# Editing a minibinder against a Streptomyces monooxygenase

The target is a monooxygenase from Streptomyces.

Target sequence: MIVMVNTFTLRPDTTAEQFEALFDKVSDLALDHPGYIDHTFVRDQGDPTRYFNVARWENGEEYQNFMKMDAHTAFFPEVIAITEVRPALYEVELEFDESAA

Starting binder sequence: PSLREKVFEFFLELAEENGVDVEEFREFLNTYFDDFWNIVEAMDADEKAAKKYARDLFEPLKKLLEQ

The two are predicted to dock like this:
């Protein structure tokens, strides 16, 4: 399992509504993709121009397949035009699972 | 030159081909290029793919400059 943290900062003149609508469309592509587990999309309480998306994927290969998918890459121009974006991958150091399978 | 440099220069070639002032576009491009490059690296894109994505980004950037 890998964790993807994508940082977004709104560019000047971009509204929260504009970006949140775009993100909703992009995230819909992930919901049906192999290896997708879940995501949490959050907005910084101290800086309302800042968002994080924390996403979990079963493995790096399935994540890379999603990143390269034509339907996903078609959104890149819109995303870059309205936000500063910084993707970062994280290795899972420890996971707590109360259902312990 | 590095892949990053080649792709930056490719954006300037696109500006020239489309009648956009190259030096004005260079200054403007500095706002967006790091973010574009973050995505290229995250996709592990080769030169061909990176230039394709640059071409796709060019039109939105041109529109922003024209505002």

All structures and changes in binding described here come from computation, not from measurement.

## I39K/M43F

Is the I39K/M43F variant predicted to bind more strongly than the starting design? No, it appears to bind more weakly. In the binder's second helix, Ile39 lies against the target's Phe76 and Val85, and Met43 against Met67 and Phe76. The variant cannot be placed reliably on the target. A charge or a rigid ring may be unwelcome in this greasy patch, and the starting design remains the current lead.

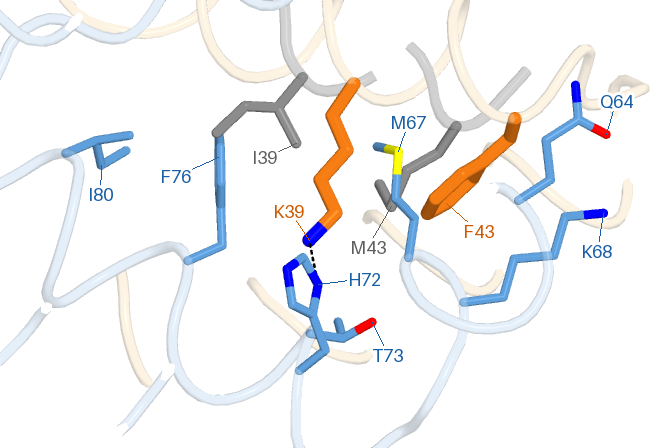
I39K/M43F near the target's Met67, Phe76 and Ile80, with old side chains in gray, new ones in orange and target residues in blue. Throughout, dashed lines are the polar contacts of just the one model drawn; the text follows the consensus of the predictions, so the two can differ.

## F36W/D56M

Would ordering F36W/D56M be expected to give a better binder? No, a worse one, so both edits are dropped. The binder's Phe36 only grazes the target's Ile80, and Asp56, in its third helix, has no lasting contact. The variant yields no trustworthy pose, which leaves the cause open.

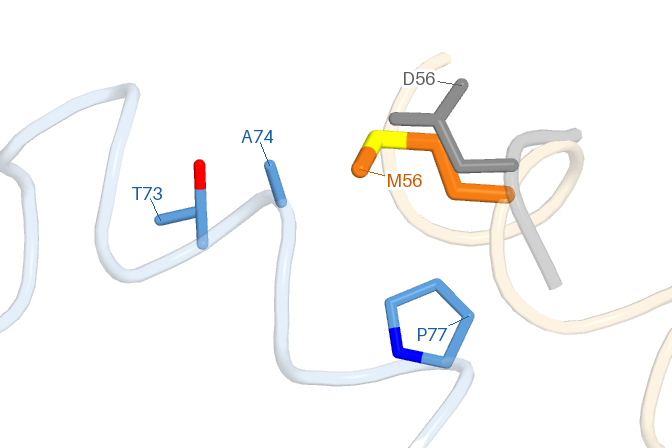
D56M beside the target's Thr73, Ala74 and Pro77.

## T31V/L64V

If T31V/L64V were adopted, would it be worth keeping? No, predicted binding declines. The binder's Thr31 brushes the target's Arg11, while Leu64 rests on Ala81. Valine removes a hydroxyl at the first position and shortens the reach at the second, but without a dependable pose neither can be blamed.

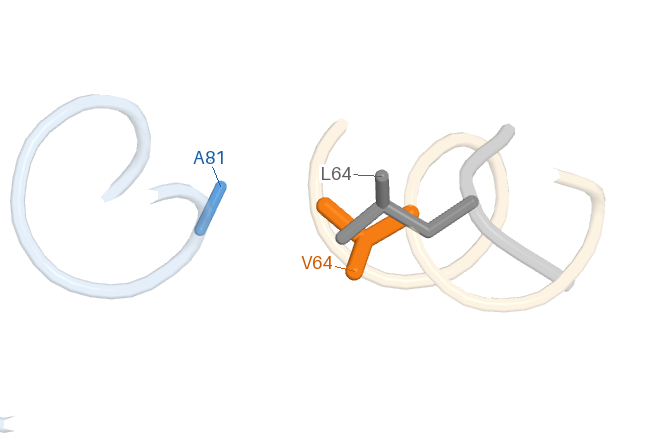
L64V near the target's Ala81, with the variant laid onto the earlier design's pose.

## A49E

Is A49E likely to harm binding? No, it is predicted to help greatly. Ala49, in the binder's third helix, has no steady partner. Glutamate reaches the target's Lys68, lying along it and forming a salt bridge, which probably outweighs the lost contact between the binder's Leu64 and the target's Ala81. This variant becomes the current lead.

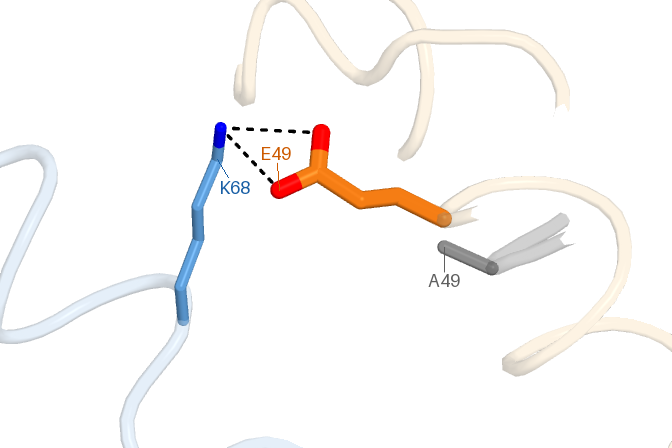
A49E beside the target's Lys68.

## I39Y/D56F

Does I39Y/D56F strengthen predicted binding? No, it appears far weaker, and the current lead stands. The binder's Ile39 sits among the target's Phe76, Ile80, Val85 and Pro87. Tyrosine also reaches Met67 and Val79, while the binder's new Phe56 meets the target's Thr73. However, the binder's Thr31 loses its backbone hydrogen bond to the target's Arg11, and its Phe36 leaves Ile80. The added bulk may disturb the seating of the helix.

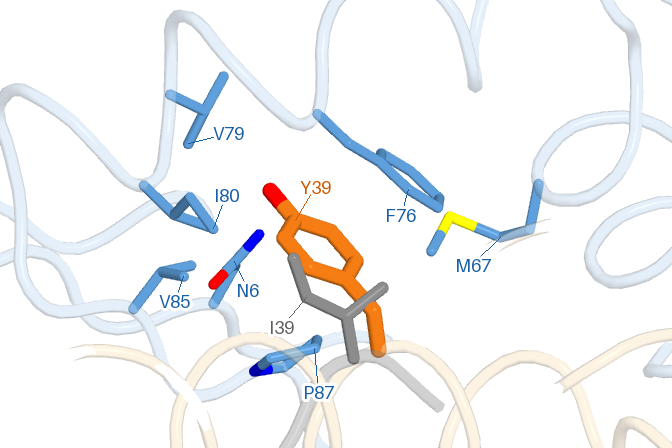
I39Y among the target's Met67, Phe76, Val79, Ile80, Val85 and Pro87.

## Y32H/I39Y

Should ordering Y32H/I39Y give a better binder? No, the prediction is a far worse one, and it is set aside. At binder position 32, histidine keeps tyrosine's contact with the target's Ile80 and hydrogen-bonds to Arg11. Tyr39 gains the target's Met67 and His72 but loses Ile80, and the binder's Thr31 and Phe36 lose the same contacts as before. The repetition suggests that tyrosine fits poorly at 39, although it is never tried alone.

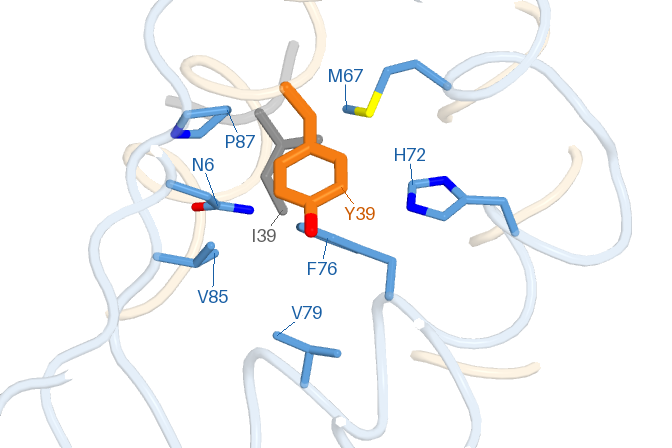
I39Y with the target's Met67, His72, Phe76, Val85 and Pro87.

## Y53W

Would Y53W be worth adopting here? No, modelled binding declines sharply. Tyr53, in the binder's third helix, touches the target's Thr73, and tryptophan adds Lys68. Yet the binder's Phe36 and Ile39 both lose the target's Ile80, and its Thr31 loses the bond to Arg11. With these neighbors, the larger ring seems to be accommodated at the second helix's expense.

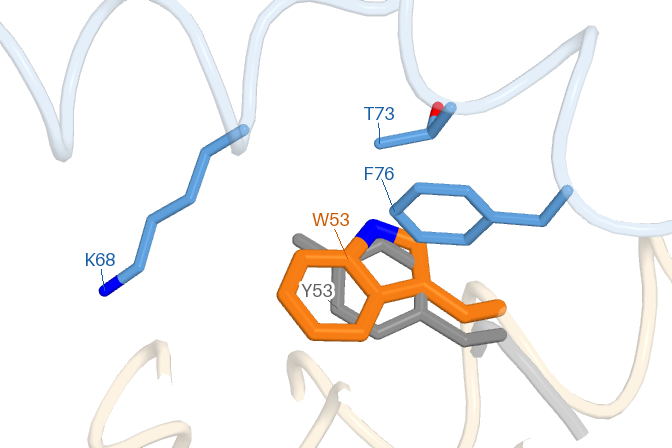
Y53W near the target's Lys68, Thr73 and Phe76.

## D35S/I39L

Is D35S/I39L likely to be harmful? No, it is predicted to be beneficial, and it becomes the current lead. At binder position 35, serine gives up aspartate's salt bridge with the target's Arg11 and its contact with Glu84, but keeps the hydrogen bond to Val85's backbone and now touches Ile80. Leu39 meets the same hydrophobic partners as isoleucine. A snugger fit is plausible, though the credit cannot be divided.

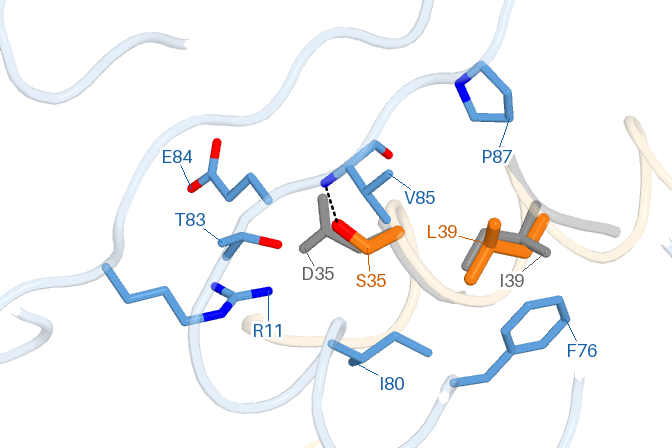
D35S/I39L near the target's Arg11, Phe76, Ile80, Val85 and Pro87.

## S35H/N38F

Is S35H/N38F predicted to bind more strongly? No, it appears far weaker and is discarded. The binder's Ser35 and Asn38 both hydrogen-bond to the backbone of Val85, in a target strand. With rings at both positions, no convincing pose emerges. Phenylalanine's side chain cannot form such a bond, and histidine may be too large to sit so close.

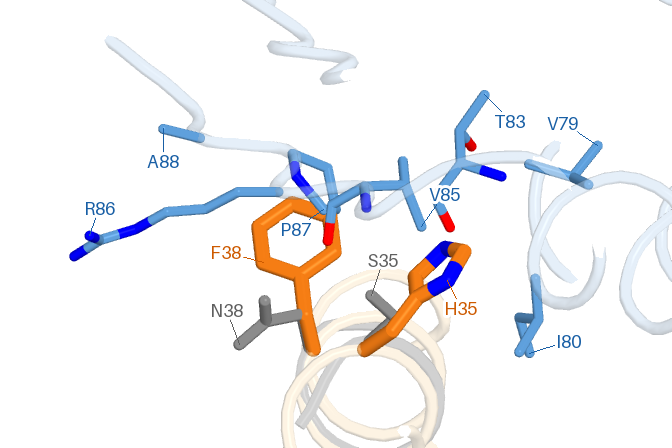
S35H/N38F near the target's Val85, Arg86 and Pro87, with the variant laid onto the earlier design's pose.

## M43A/Y53W

Would ordering M43A/Y53W be expected to improve on the current lead? Yes, it gives a better predicted binder and takes over. Shrinking the binder's Met43 surrenders the target's Met67 and Phe76, keeping only Lys68. Trp53 now reaches Phe76 as well as Lys68 and Thr73, and the binder's Lys52 gains a salt bridge with the target's Asp70.

Tryptophan did badly alone, so alanine may be making room for it. D35S/I39L has also arrived since then and could contribute.

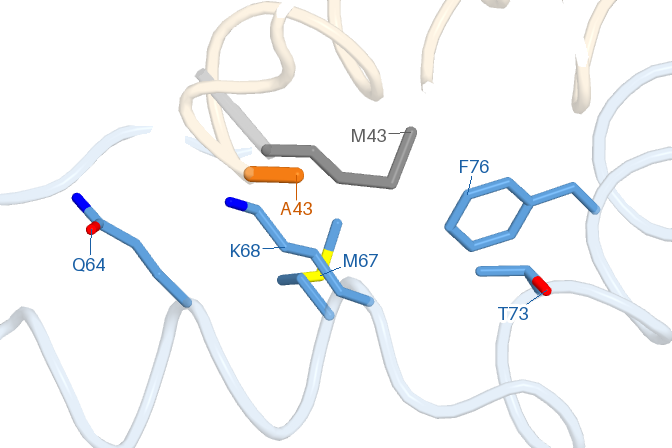
M43A near the target's Met67, Lys68, Thr73 and Phe76.

## A43L/D56L

Is A43L/D56L worth keeping? No, computed binding declines. The binder's Leu43 regains the target's Met67 and Phe76 and adds a backbone hydrogen bond to Lys68, but its neighbor Asp44 loses the target's Gln64. Leu56 only skims the target's Thr73 and Pro77. Refilling the space near the binder's Trp53 may cause crowding, though losing the aspartate at 56 could matter too.

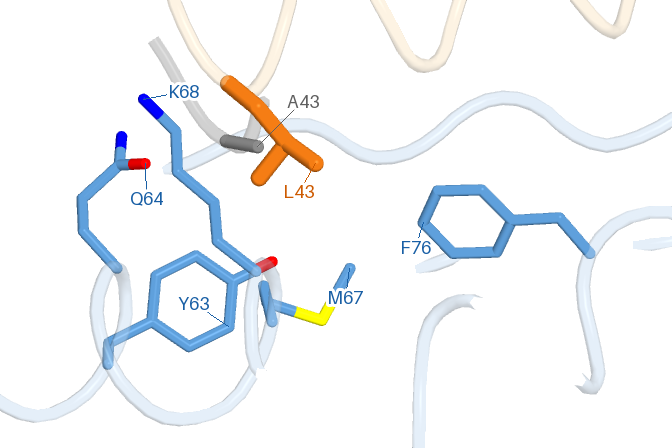
A43L beside the target's Gln64, Met67, Lys68 and Phe76.

## L57Q/P60K

Is L57Q/P60K likely to hurt binding? No, it is predicted to help, and both edits join the current lead. In the binder's third helix, Gln57 keeps leucine's contacts with the target's Pro77 and Ile80 and adds a hydrogen bond to Pro77's backbone. Lys60 still touches Pro77, reaches Ala81 and forms a salt bridge with Glu78. Both side chains offer a carbon stem and a polar tip, which seems to suit this partly exposed surface.

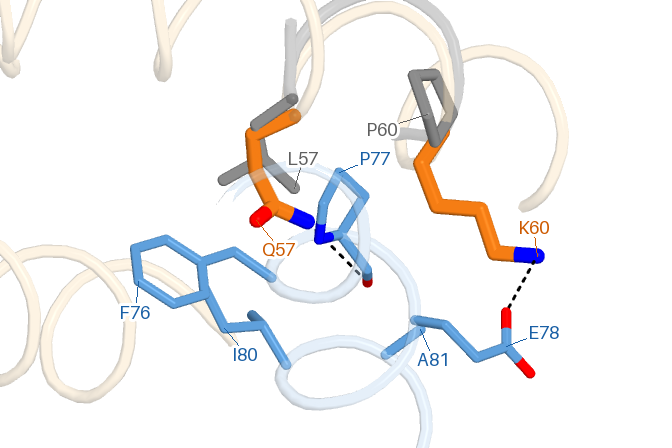
L57Q/P60K against the target's Pro77, Glu78, Ile80 and Ala81.

## L39M/K52I

Does L39M/K52I bind more strongly in the predictions? No, it appears comparable, so nothing changes. The binder's Met39 keeps leucine's hydrophobic partners except the target's Ile80, and Ile52 forfeits the salt bridge with Asp70. Unless the edits offset each other, methionine is acceptable and that bridge is dispensable.

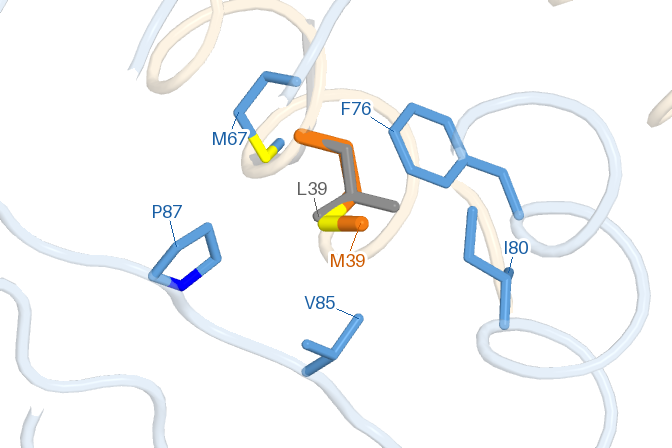
L39M among the target's Met67, Phe76, Ile80, Val85 and Pro87.

## Y32D/W53T

Would ordering Y32D/W53T give a better binder? No, a far worse one is predicted. The binder's Tyr32 spans the target's Arg11, Ile80 and Ala81, whereas aspartate forms a salt bridge with Arg11 but loses Ala81. Thr53 retains only faint contact with the target's Thr73 and Phe76, and the binder's Gln57 and Lys60 lose their polar links. One new charge pair apparently cannot replace the large rings, so they stay.

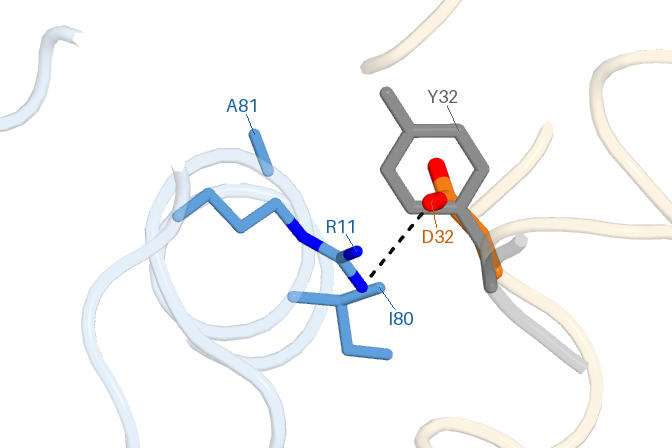
Y32D near the target's Arg11, Ile80 and Ala81.

## F36Y

If F36Y were adopted, would it earn its place? No, predicted binding falls steeply. Either ring at binder position 36 touches the target's Ile80, but the binder's Gln57 loses its hydrogen bond to the target's Pro77. The contacts hardly explain so large a drop; perhaps the added hydroxyl is buried without a partner.

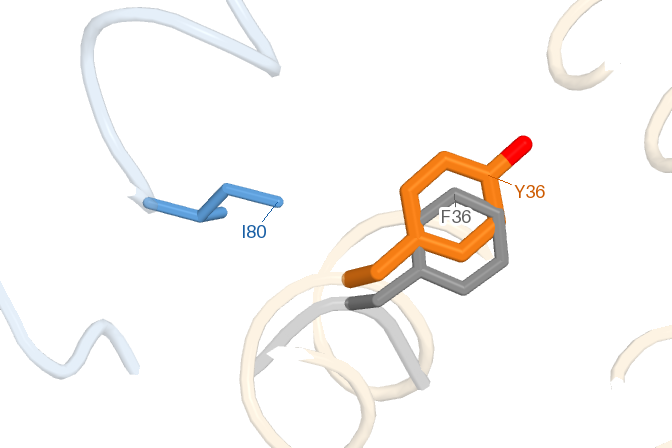
F36Y beside the target's Ile80.

## D44E/K60R

Is D44E/K60R likely to be harmful? No, it is predicted to be neutral, and the current lead is kept. In a binder loop, the longer Glu44 turns a glancing contact with the target's Gln64 into a hydrogen bond, without evident benefit. Arg60 reproduces lysine's contacts, including the salt bridge with the target's Glu78, so either positive residue seems to serve.

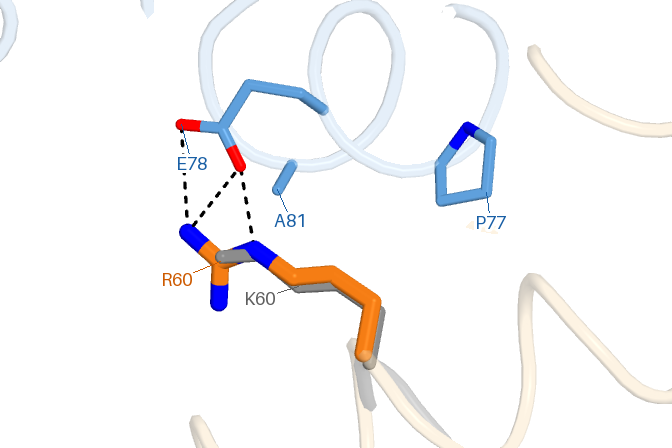
K60R near the target's Pro77, Glu78 and Ala81.

## A42V

Is the A42V variant predicted to bind more strongly? No, it appears about the same and is not carried forward. Ala42, in the binder's second helix, touches the target's Pro87, and valine extends to Leu89 as well. There seems to be room for a little more bulk here, but little reward.

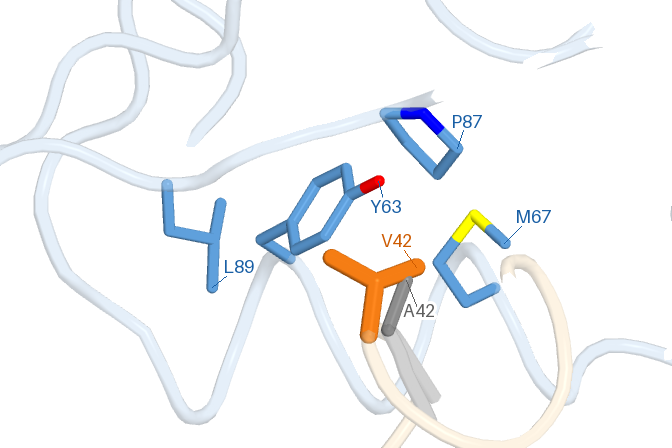
A42V beside the target's Pro87 and Leu89.

## D44E/E49Q

Would ordering D44E/E49Q be expected to give a better binder? No, an equivalent one, so the current lead holds. The binder's Glu44 again hydrogen-bonds to the target's Gln64, while Gln49 stays against Lys68 without the salt bridge. The earlier gain at 49 may therefore owe as much to reach as to charge, although Glu44 or other intervening edits could mask a loss.

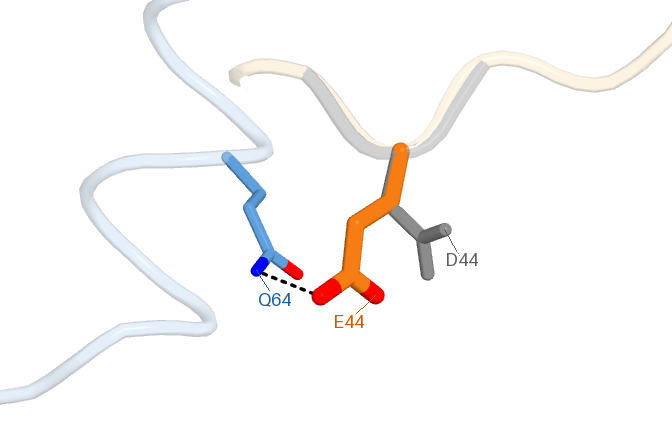
D44E beside the target's Gln64.

## Y32S/A45S

Is Y32S/A45S likely to harm binding? Yes, the predicted harm is large. The binder's Ser32 scarcely reaches the target's Arg11 and Ile80 and misses Ala81, while loop position 45 grazes Lys68 with either side chain. As with Y32D/W53T, the binder's Gln57 and Lys60 lose their polar links. Tyr32 thus probably steadies this end of the interface, though it is never replaced alone.

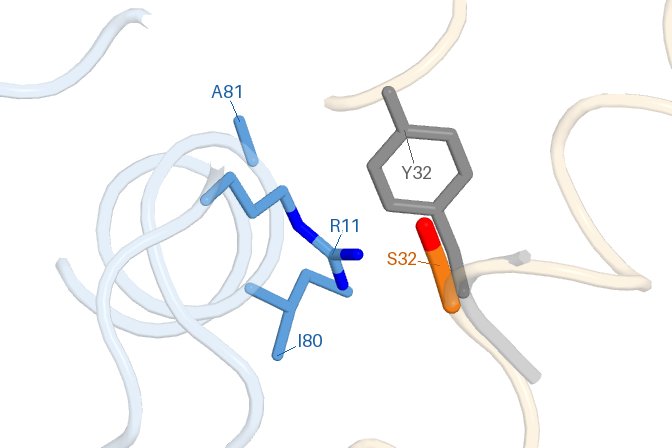
Y32S near the target's Arg11, Ile80 and Ala81.

## What this target wants from a binder

The best design overall carries D35S/I39L/M43A/A49E/Y53W/L57Q/P60K and is predicted to bind far better than the starting design, with a confidently modelled interface.

Final binder sequence: PSLREKVFEFFLELAEENGVDVEEFREFLNTYFDSFWNLVEAADADEKEAKKWARDQFEKLKKLLEQ

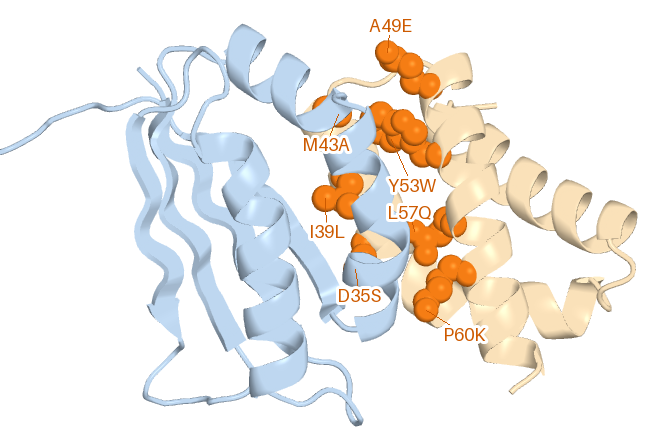
The whole final complex, with the target in pale blue, the binder in pale orange and side chains that differ from the start as orange spheres.

The predictions favor a close fit over the target's hydrophobic Met67, Phe76, Ile80, Val85 and Pro87. The binder covers them with a medium, nonpolar side chain at 39, such as leucine or methionine, while Tyr32 and Phe36 sit against Ile80. Trp53 is favored in the company of a small residue at 43, and compact, polar Ser35 and Asn38 hydrogen-bond to the target's Val85 backbone.

Around that center, the predictions favor longer polar side chains on the binder: glutamate or glutamine at 49 for the target's Lys68, glutamine at 57 for Pro77's backbone, and lysine or arginine at 60 for Glu78.

They disfavor tyrosine at binder position 36 and, judging from paired edits, lysine or tyrosine at 39, smaller residues at 32, rings at 35 and 38, and hydrophobic replacements at 56. Extra contacts at 42 and 44 bring no evident predicted gain, and a new contact is often a poor trade when it loosens others.